The starting design is a nanobody that lies across the helices of its target, a ribbon-helix-helix CopG domain-containing protein from Euryarchaeota. Every structure here is computed, and every judgement about binding is inferred from those models without any measurement.

Target sequence: MRHRIHANYIGDQMKAETITARVPEDLLREIEEIGEVEEIDRTEVVKRLLSSAAKHWKVERALQLLRDGKVTLRRAARIAEVTYVEMLDLSSQMDIAIKMEPEDVIKDLEG

Starting nanobody, numbered sequentially along the chain: QVQLVESGGGLVQPGRSLRLSCAASGYPIRLLDMAWYRQAPGKQRELVASINSDGTTNYADSVKGRFTISRDNGKNTVYLQMNSLKPEDTAVYYCNVLGFGYWGQGTQVTVSS

Predicted structure:
Amino acid sequence: MRHRIHANYIGDQMKAETITARVPEDLLREIEEIGEVEEIDRTEVVKRLLSSAAKHWKVERALQLLRDGKVTLRRAARIAEVTYVEMLDLSSQMDIAIKMEPEDVIKDLEG
Amino acid sequence: QVQLVESGGGLVQPGRSLRLSCAASGYPIRLLDMAWYRQAPGKQRELVASINSDGTTNYADSVKGRFTISRDNGKNTVYLQMNSLKPEDTAVYYCNVLGFGYWGQGTQVTVSS
């Protein structure tokens, strides 16, 4: 699936672009079911699901960078767009060992 | 990977209540659109209720007024309060992240006299 979503309509005129993609019939049926239950059209379902997927991708990338030792925990939280506590919880759940050394604390604060 | 674990199912008489729980790990549910689906024997799985990241809730017509979806972001847990249960509510109930392939293993709800 190729996608590009730009929605910056806050305080100014928003620019929006159209994207198109072919989707499997089963996925289309799921999208239509969601639209029926939530009483929103197919386009709104797709926009909401894409936004959710993009957020999920940022968390996965932040966790990978953290696992690889490439970012501090605070920087990972900023990349993932989650709170520091949420990032700490996520790293703990994903078995990412974060050792608390004095230098690590300094890096995290500078982050 | 989001992991989902459902609990709270059981055997109850018509007119009674159950509360299902879905404990999530691997991602903060406050950022997800979460849902409950159910599947009765020999039927297709159907969407029952959803709670969006903004807190908006929606329900299938068959459960409106009887079921309530909610969440506790601090516990990373989604709930389904099921009141006034009917035999036709008998199904395996699944927690799901809308638009993703993350499913729990399900919890059986049986409503029988």
């Amino acid at each position: 699936m190729r996608h590009r979503i730009h929605a910056n309509y806050i305080g100014d005129q928003m620019k929006a672009e159209t994207i198109t993609a072919r989707v499997p019939e089963d996925l289309l049926r799921e999208i239509e079911e969601i639209g029926e239950v939530e009483e929103i059209d197919r386009t709104e379902v797709v926009k909401r699901l894409l936004s959710s997927a993009a957020k999920h991708w940022k968390v996965e990338r932040a966790l990978q960078l953290l696992r690889d030792g490439k970012v501090t925990l605070r920087r990972a939280a900023r990349i993932a767009e989650v709170t520091y506590v949420e990032m700490l919880d996520l790293s703990s759940q994903m078995d990412i060992a974060i050792k608390m050394e004095p230098e690590d604390v300094i890096k995290d604060l500078e982050g | 990977q989001v992991q989902l674990v459902e609990s709270g199912g059981g055997l109850v008489q018509p007119g009674r209540s159950l509360r299902l729980s879905c404990a999530a790990s691997g991602y903060p549910i406050r950022l997800l659109d979460m849902a409950w689906y159910r599947q009765a024997p020999g039927k297709q799985r159907e969407l029952v209720a959803s709670i969006n990241s903004d807190g908006t809730t929606n329900y299938a017509d068959s459960v409106k007024g009887r079921f309530t979806i909610s969440r506790d972001n601090g516990k990373n847990t989604v709930y389904l309060q099921m009141n006034s249960l009917k035999p036709e509510d008998t199904a395996v109930y699944y927690c799901n992240v809308l638009g993703f392939g993350y499913w729990g293993q399900g919890t059986q709800v049986t409503v029988s006299s």

From CDR1, Tyr27 rests on the target's Lys55, His56 and Val59, Pro28 meets its Glu86 and Leu90, and Arg30 forms a salt bridge with Glu86. In CDR2, Ser50 hydrogen-bonds to the target's Glu38. From CDR3, Leu98 touches the target's Ile34, while Phe100 covers its Ser52, Ala53 and His56. Framework Leu47 lies against the target's Glu33, Ile34 and Val37. Each step mutates the template, meaning the best design so far.

Problem: Describe the change in predicted affinity resulting from Asp33Tyr.

Solution: Predicted affinity falls sharply. The binder's Asp33 only grazes the target's Arg48, yet with tyrosine there is no reliable pose. A bulky, neutral ring may fit poorly where a small acid sits near a positive charge.

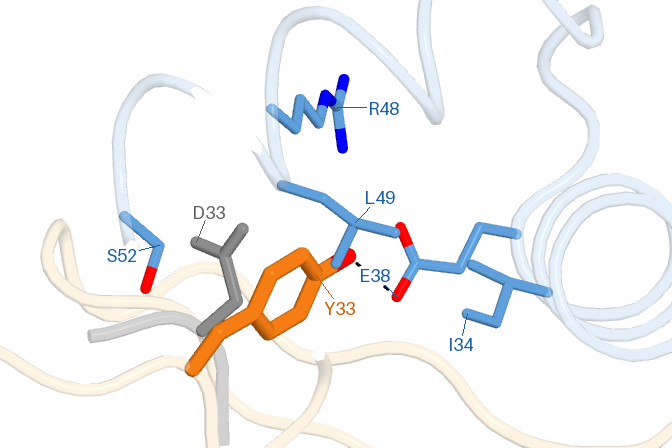
Asp33Tyr near the target's Glu38 and Arg48, with the old side chain gray, the new one orange and target residues blue. In every panel, a dashed line is a polar contact in that particular model; the description keeps to bonds found in a majority of the models.

Problem: True or false: with Leu98Val, the binder is predicted to bind less well than the template.

Solution: True, far less well. Leu98 rests on the target's Ile34, and the valine variant finds no convincing placement. Valine is also hydrophobic, but it is shorter and branches nearer the backbone, so reach and shape probably matter.

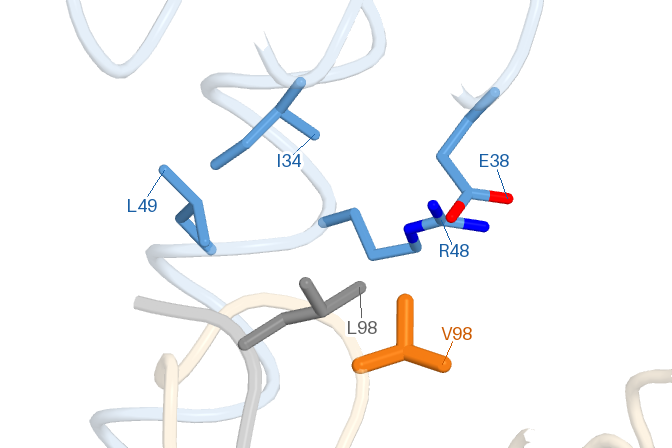
Leu98Val beside the target's Ile34 and Leu49.

Problem: Will the target be bound less tightly after Ser50Gly and Leu98Pro together?

Solution: Yes, much less tightly, by prediction. Glycine lacks the hydroxyl that bonds to the target's Glu38, and proline replaces the leucine on its Ile34 while constraining the backbone. No dependable pose emerges, and either mutation could be responsible.

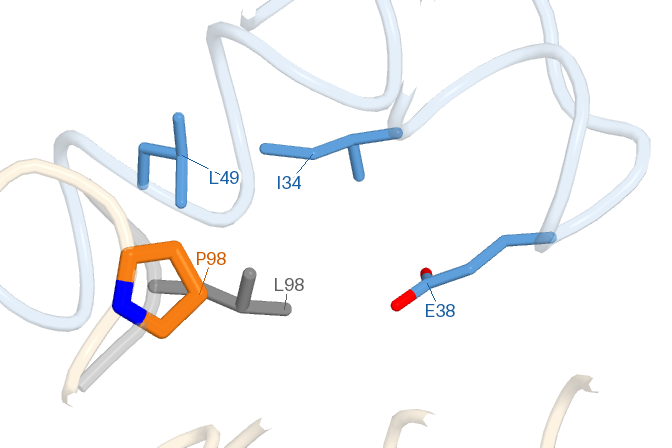
Leu98Pro near the target's Ile34 and Leu49, with the variant overlaid on the template's pose.

Problem: Comment on whether Leu32Tyr favours or disfavours binding to the target.

Solution: It favours predicted binding and becomes the template. Leu32 merely brushes the target's Ser52, whereas tyrosine lies against its Lys55 and His56 and hydrogen-bonds to the His56 backbone. A ring with a polar tip seems well suited to this helix face. The binder's Leu31 also gains a backbone bond to Lys55, although Tyr27 lets go of that residue and Gln1 loses its bond to the target's Glu60.

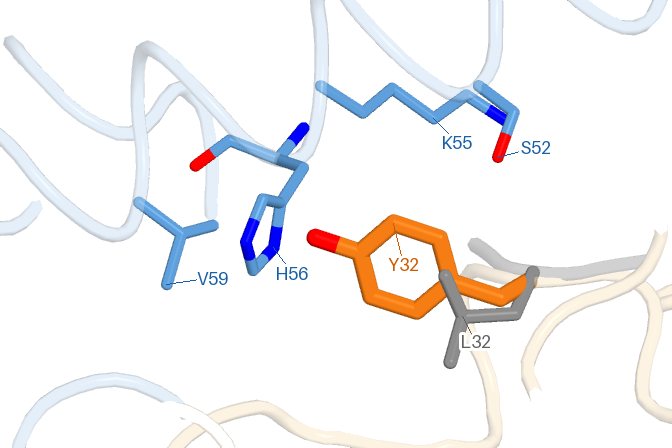
Leu32Tyr beside the target's Ser52, Lys55 and His56.

Problem: Would you say Gly99Gln is a gain or a loss for binding?

Solution: Seemingly a large loss in predicted binding. Gly99 lightly touches the target's Glu30, Ile34 and Leu49, and glutamine leaves the complex without a trustworthy pose. There may be no room for a side chain, or the loop may need glycine's flexibility.

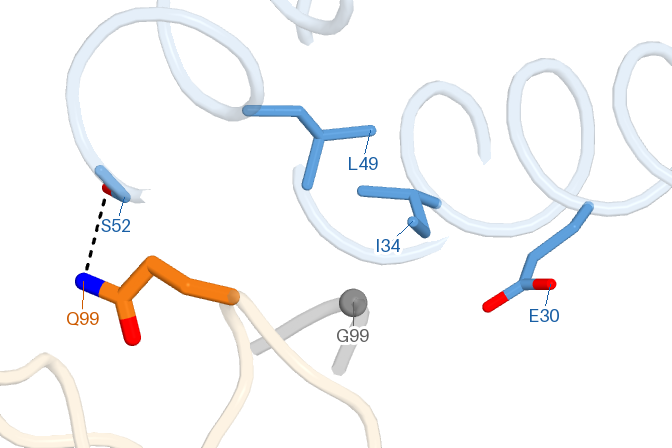
Gly99Gln among the target's Glu30, Ile34 and Leu49.

Problem: Describe what Leu98Tyr and Gly99Val together do to predicted affinity.

Solution: It drops steeply. Both mutations add bulk where the template approaches the target's Ile34, and the model cannot place the binder with confidence. Crowding is plausible, though their separate effects are unknown.

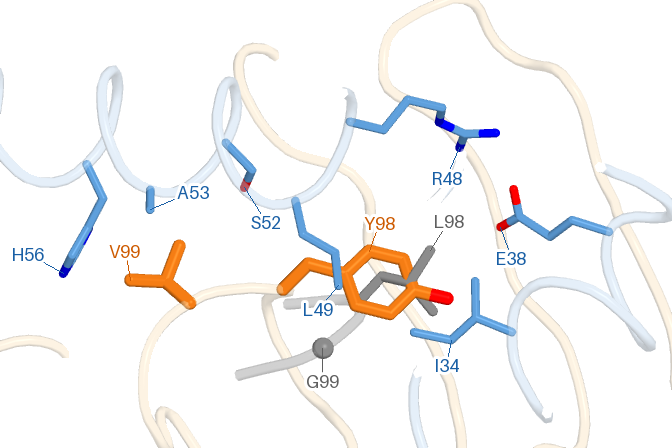
Leu98Tyr and Gly99Val near the target's Ile34, Leu49 and Ser52, overlaid on the template's pose.

Problem: True or false: with Gly101His, the binder no longer binds as well as the template.

Solution: False; it is predicted to bind better, and the mutation is kept. Gly101 makes no lasting contact, but histidine leans on the target's Glu30 and hydrogen-bonds to it. Its ring can donate a hydrogen bond to an acid, and this added contact likely explains the gain.

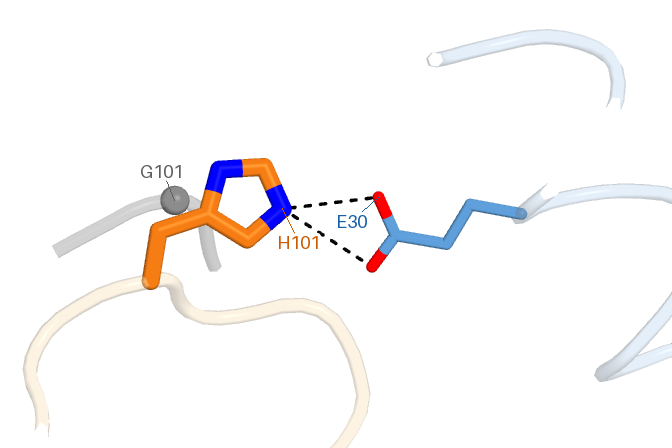
Gly101His beside the target's Glu30.

Problem: Will the target be held less tightly after Ser50Lys?

Solution: Yes, far less tightly in the prediction. Ser50 hydrogen-bonds to the target's Glu38, and although lysine complements that acid in charge, no credible pose results. The long chain may overshoot a site that serine fits.

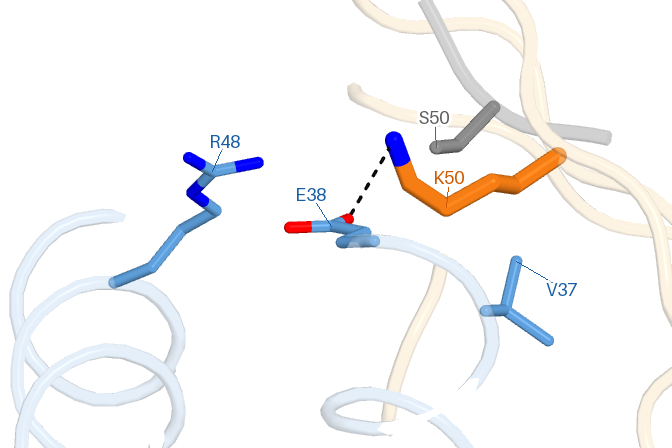
Ser50Lys near the target's Val37, Glu38 and Arg48.

Problem: Comment on how Ser50Arg affects binding.

Solution: It strongly disfavours predicted binding. Arginine makes a salt bridge with the target's Glu38 and bonds to its backbone, but also approaches the positive Arg48. The binder's Tyr27 gains contacts with the target's His56, Val59 and Glu60, while Leu47 loses the target's Glu33 and Tyr32 slips off its Lys55. Accommodating a long side chain here apparently shifts the binder at a cost the salt bridge cannot repay.

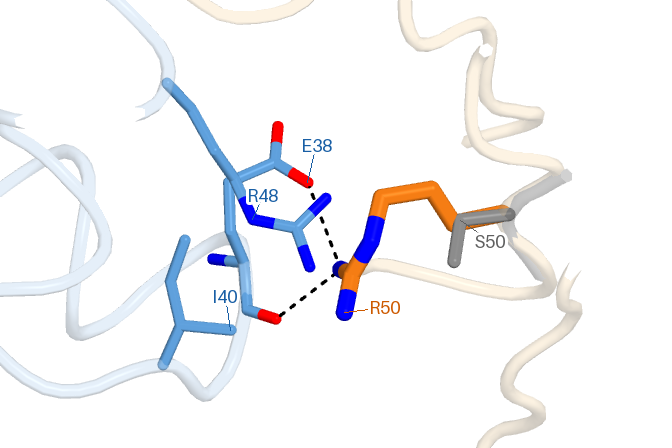
Ser50Arg near the target's Glu38 and Arg48, with the template overlaid on the variant's pose.

Problem: In your view, is Leu31Phe a gain or a loss?

Solution: A loss, as modelled. Leu31 bonds through its backbone to the target's Lys55; phenylalanine instead presses against the target's Lys55, Val82 and Leu90. The binder's Arg30 trades its salt bridge and packing with the target's Glu86 for a backbone bond, and Gly26 loses its bond to the target's Gln93. Tyr32 gains a bond to the target's His56, but on balance the larger ring seems to unsettle CDR1.

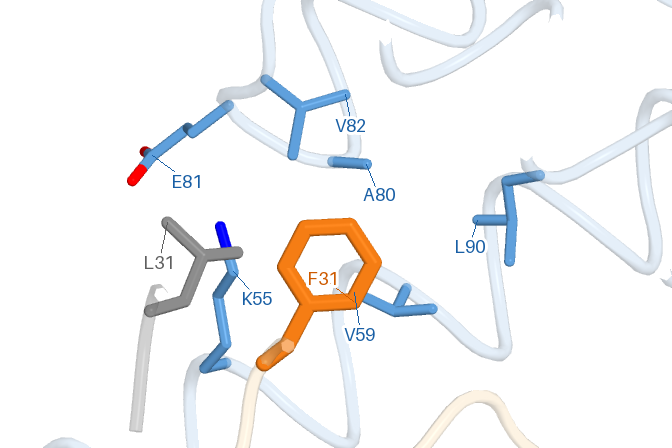
Leu31Phe among the target's Lys55, Val82 and Leu90.

Problem: Describe the change in predicted affinity with Asn52Arg.

Solution: Predicted affinity rises, and this becomes the template. Asn52 scarcely reaches the target's Glu38 and Arg48. Arginine forms a salt bridge with the first and lies against the second despite their like charges, while the binder's Tyr102 picks up a hydrogen bond to the target's His56. Arginine at position 50 meets the same two charges, so the difference probably lies in reaching Glu38 without displacing other contacts.

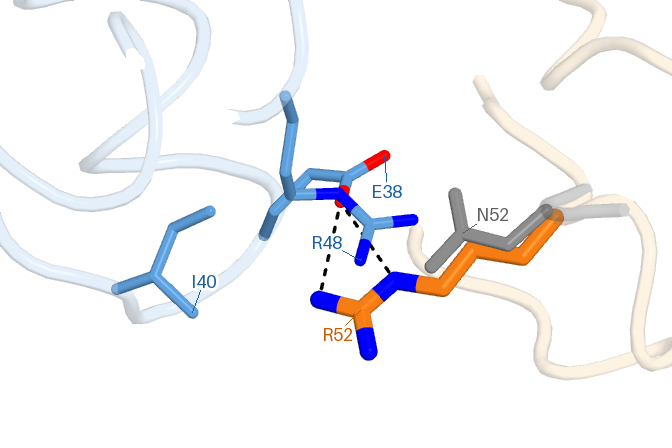
Asn52Arg beside the target's Glu38, Ile40 and Arg48.

Problem: True or false: Tyr27Trp and Pro28Ile together leave the binder weaker than the template.

Solution: False; predicted binding improves, and both carry forward. Tyr27 by now only skims the target's Leu90 and Gln93, whereas tryptophan settles on its His56. Isoleucine keeps proline's contacts with the target's Glu86 and Leu90 and adds Val82, which the binder's Leu31 now reaches too. Arg30 packs less against Glu86 but retains the salt bridge. Better nonpolar coverage may explain the gain, though neither mutation can be credited alone.

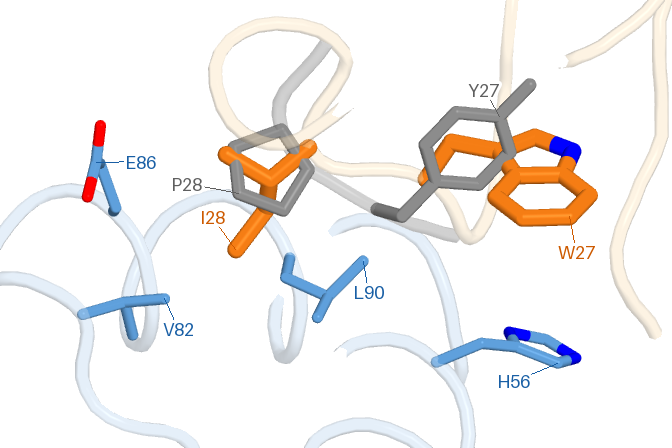
Tyr27Trp and Pro28Ile near the target's His56, Val82, Glu86 and Leu90.

Problem: Will binding be looser after Asp33Asn and His101Gly?

Solution: Yes, it is predicted to be much looser. In this template Asp33 has a salt bridge with the target's Arg48, and His101 holds its Glu30; neither replacement keeps a stable contact. Leu31, Phe100 and Tyr102 also lose contacts along the target's helix from Ala53 to His56, though Tyr32 gains a bond there. Undoing the histidine probably contributes, but the cost of neutralising Asp33 is not isolated.

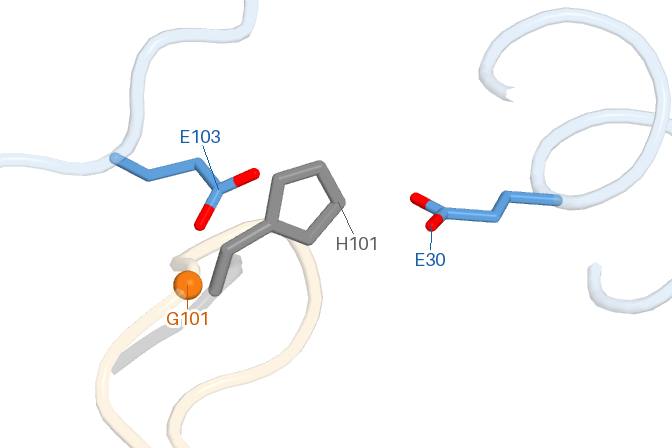
His101Gly with the target's Glu30 and Glu103.

Problem: Comment on whether Ile28Asn with Phe100Lys favours binding.

Solution: The pair heavily disfavours predicted binding. Asparagine leaves the target's Val82 and Glu86, touching its Leu90 and Gln93. Lysine offers a hydrogen bond to the target's His56 in place of phenylalanine's broad contact with Ser52, Ala53 and His56. The binder's Trp27, Leu31 and Tyr102 lose contacts too, and although its Gln44 bonds to the target's Arg29, its Glu46 nears the similarly charged Glu33. Removing two hydrophobic side chains together seems to dislodge the binder.

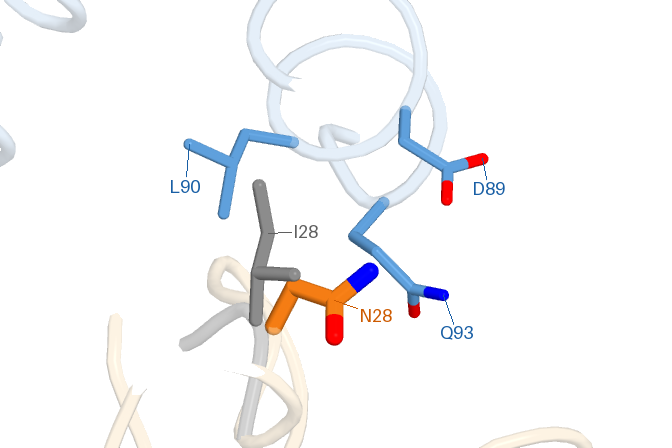
Ile28Asn near the target's Leu90 and Gln93, with the template overlaid on the variant's pose.

Problem: Would you call Asn58Ala a gain or a loss?

Solution: Seemingly neither; predicted binding is about level, and the template keeps asparagine. Alanine touches the target's Val37 and Glu38 just as Asn58 does, suggesting that the amide adds little.

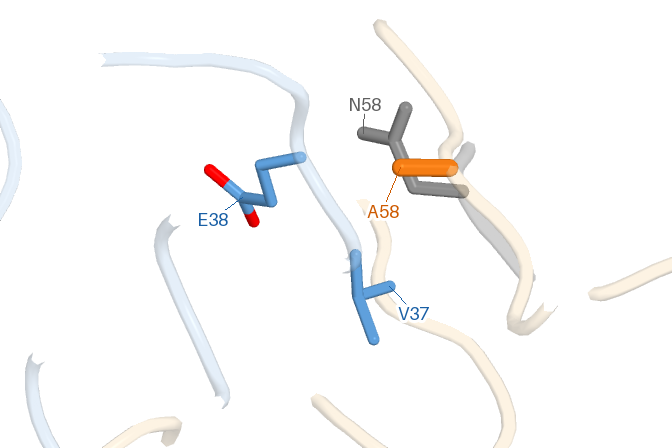
Asn58Ala beside the target's Val37 and Glu38.

Problem: Describe the effect of Arg30Val on predicted affinity.

Solution: It falls. Arg30 pairs with the target's Glu86, while short, uncharged valine makes no persistent contact. The binder's Ile28 and Leu31 leave the target's Val82, and Leu31 loses its bond to Lys55. New hydrogen bonds from Trp27 to the target's Gln93 and from Asn58 to its Glu38 do not compensate. The salt bridge may help hold CDR1 in place.

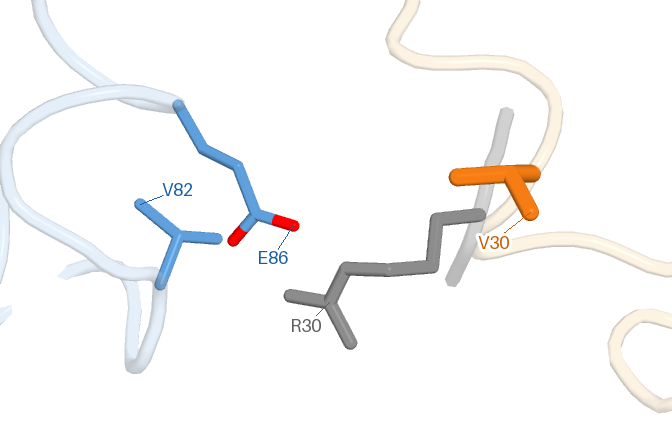
Arg30Val near the target's Val82 and Glu86.

Problem: True or false: with Leu98Asn, the binder no longer matches the template's predicted binding.

Solution: True, it binds less well in the model. Asparagine exchanges leucine's contact with the target's Ile34 for a hydrogen bond to its Glu38. The binder's Phe100 leaves the target's Ala53, and Tyr102 loses a bond to its His56 as Tyr32 gains one. Since nonpolar valine also fares poorly, leucine's particular shape seems to matter beyond hydrophobicity.

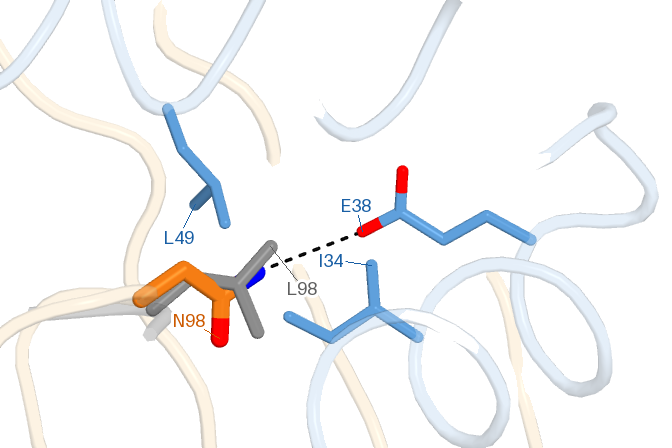
Leu98Asn near the target's Ile34, Glu38 and Leu49.

The best design overall carries Tyr27Trp, Pro28Ile, Leu32Tyr, Asn52Arg and Gly101His. It is predicted to bind far better than the start, with a confidently modelled interface that also pairs framework Lys64 with the target's Glu39.

Final sequence: QVQLVESGGGLVQPGRSLRLSCAASGWIIRLYDMAWYRQAPGKQRELVASIRSDGTTNYADSVKGRFTISRDNGKNTVYLQMNSLKPEDTAVYYCNVLGFHYWGQGTQVTVSS

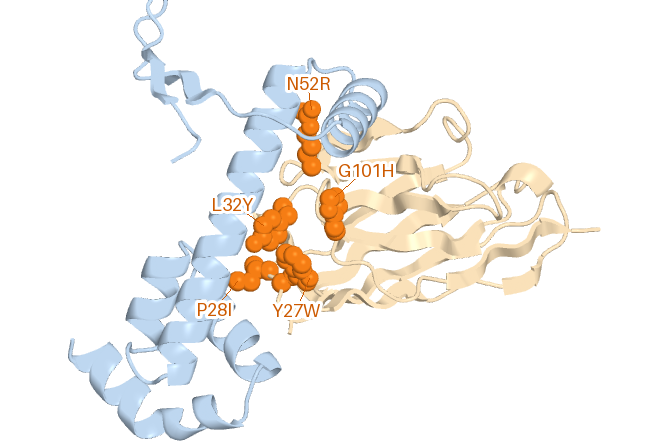
The final complex, with the target pale blue, the binder pale orange and side chains that differ from the start as orange spheres.

For this target, the predictions favour aromatic binder residues at 27, 32, 100 and 102 around the target's His56, and aliphatic ones at 28 and 31 against its Val82. Leucines at 47 and 98 cover the target's Ile34, though 47 is never varied. Around these patches, the models favour well-placed polar partners: the binder's Arg30 for the target's Glu86, Ser50 and Arg52 for its Glu38, His101 for its Glu30, and probably Asp33 for its Arg48. Binder position 58 tolerates alanine. The predictions argue against long basic side chains at 50, large rings at 31 or 33, replacing Leu98 or Gly99, and making 28 and 100 polar together.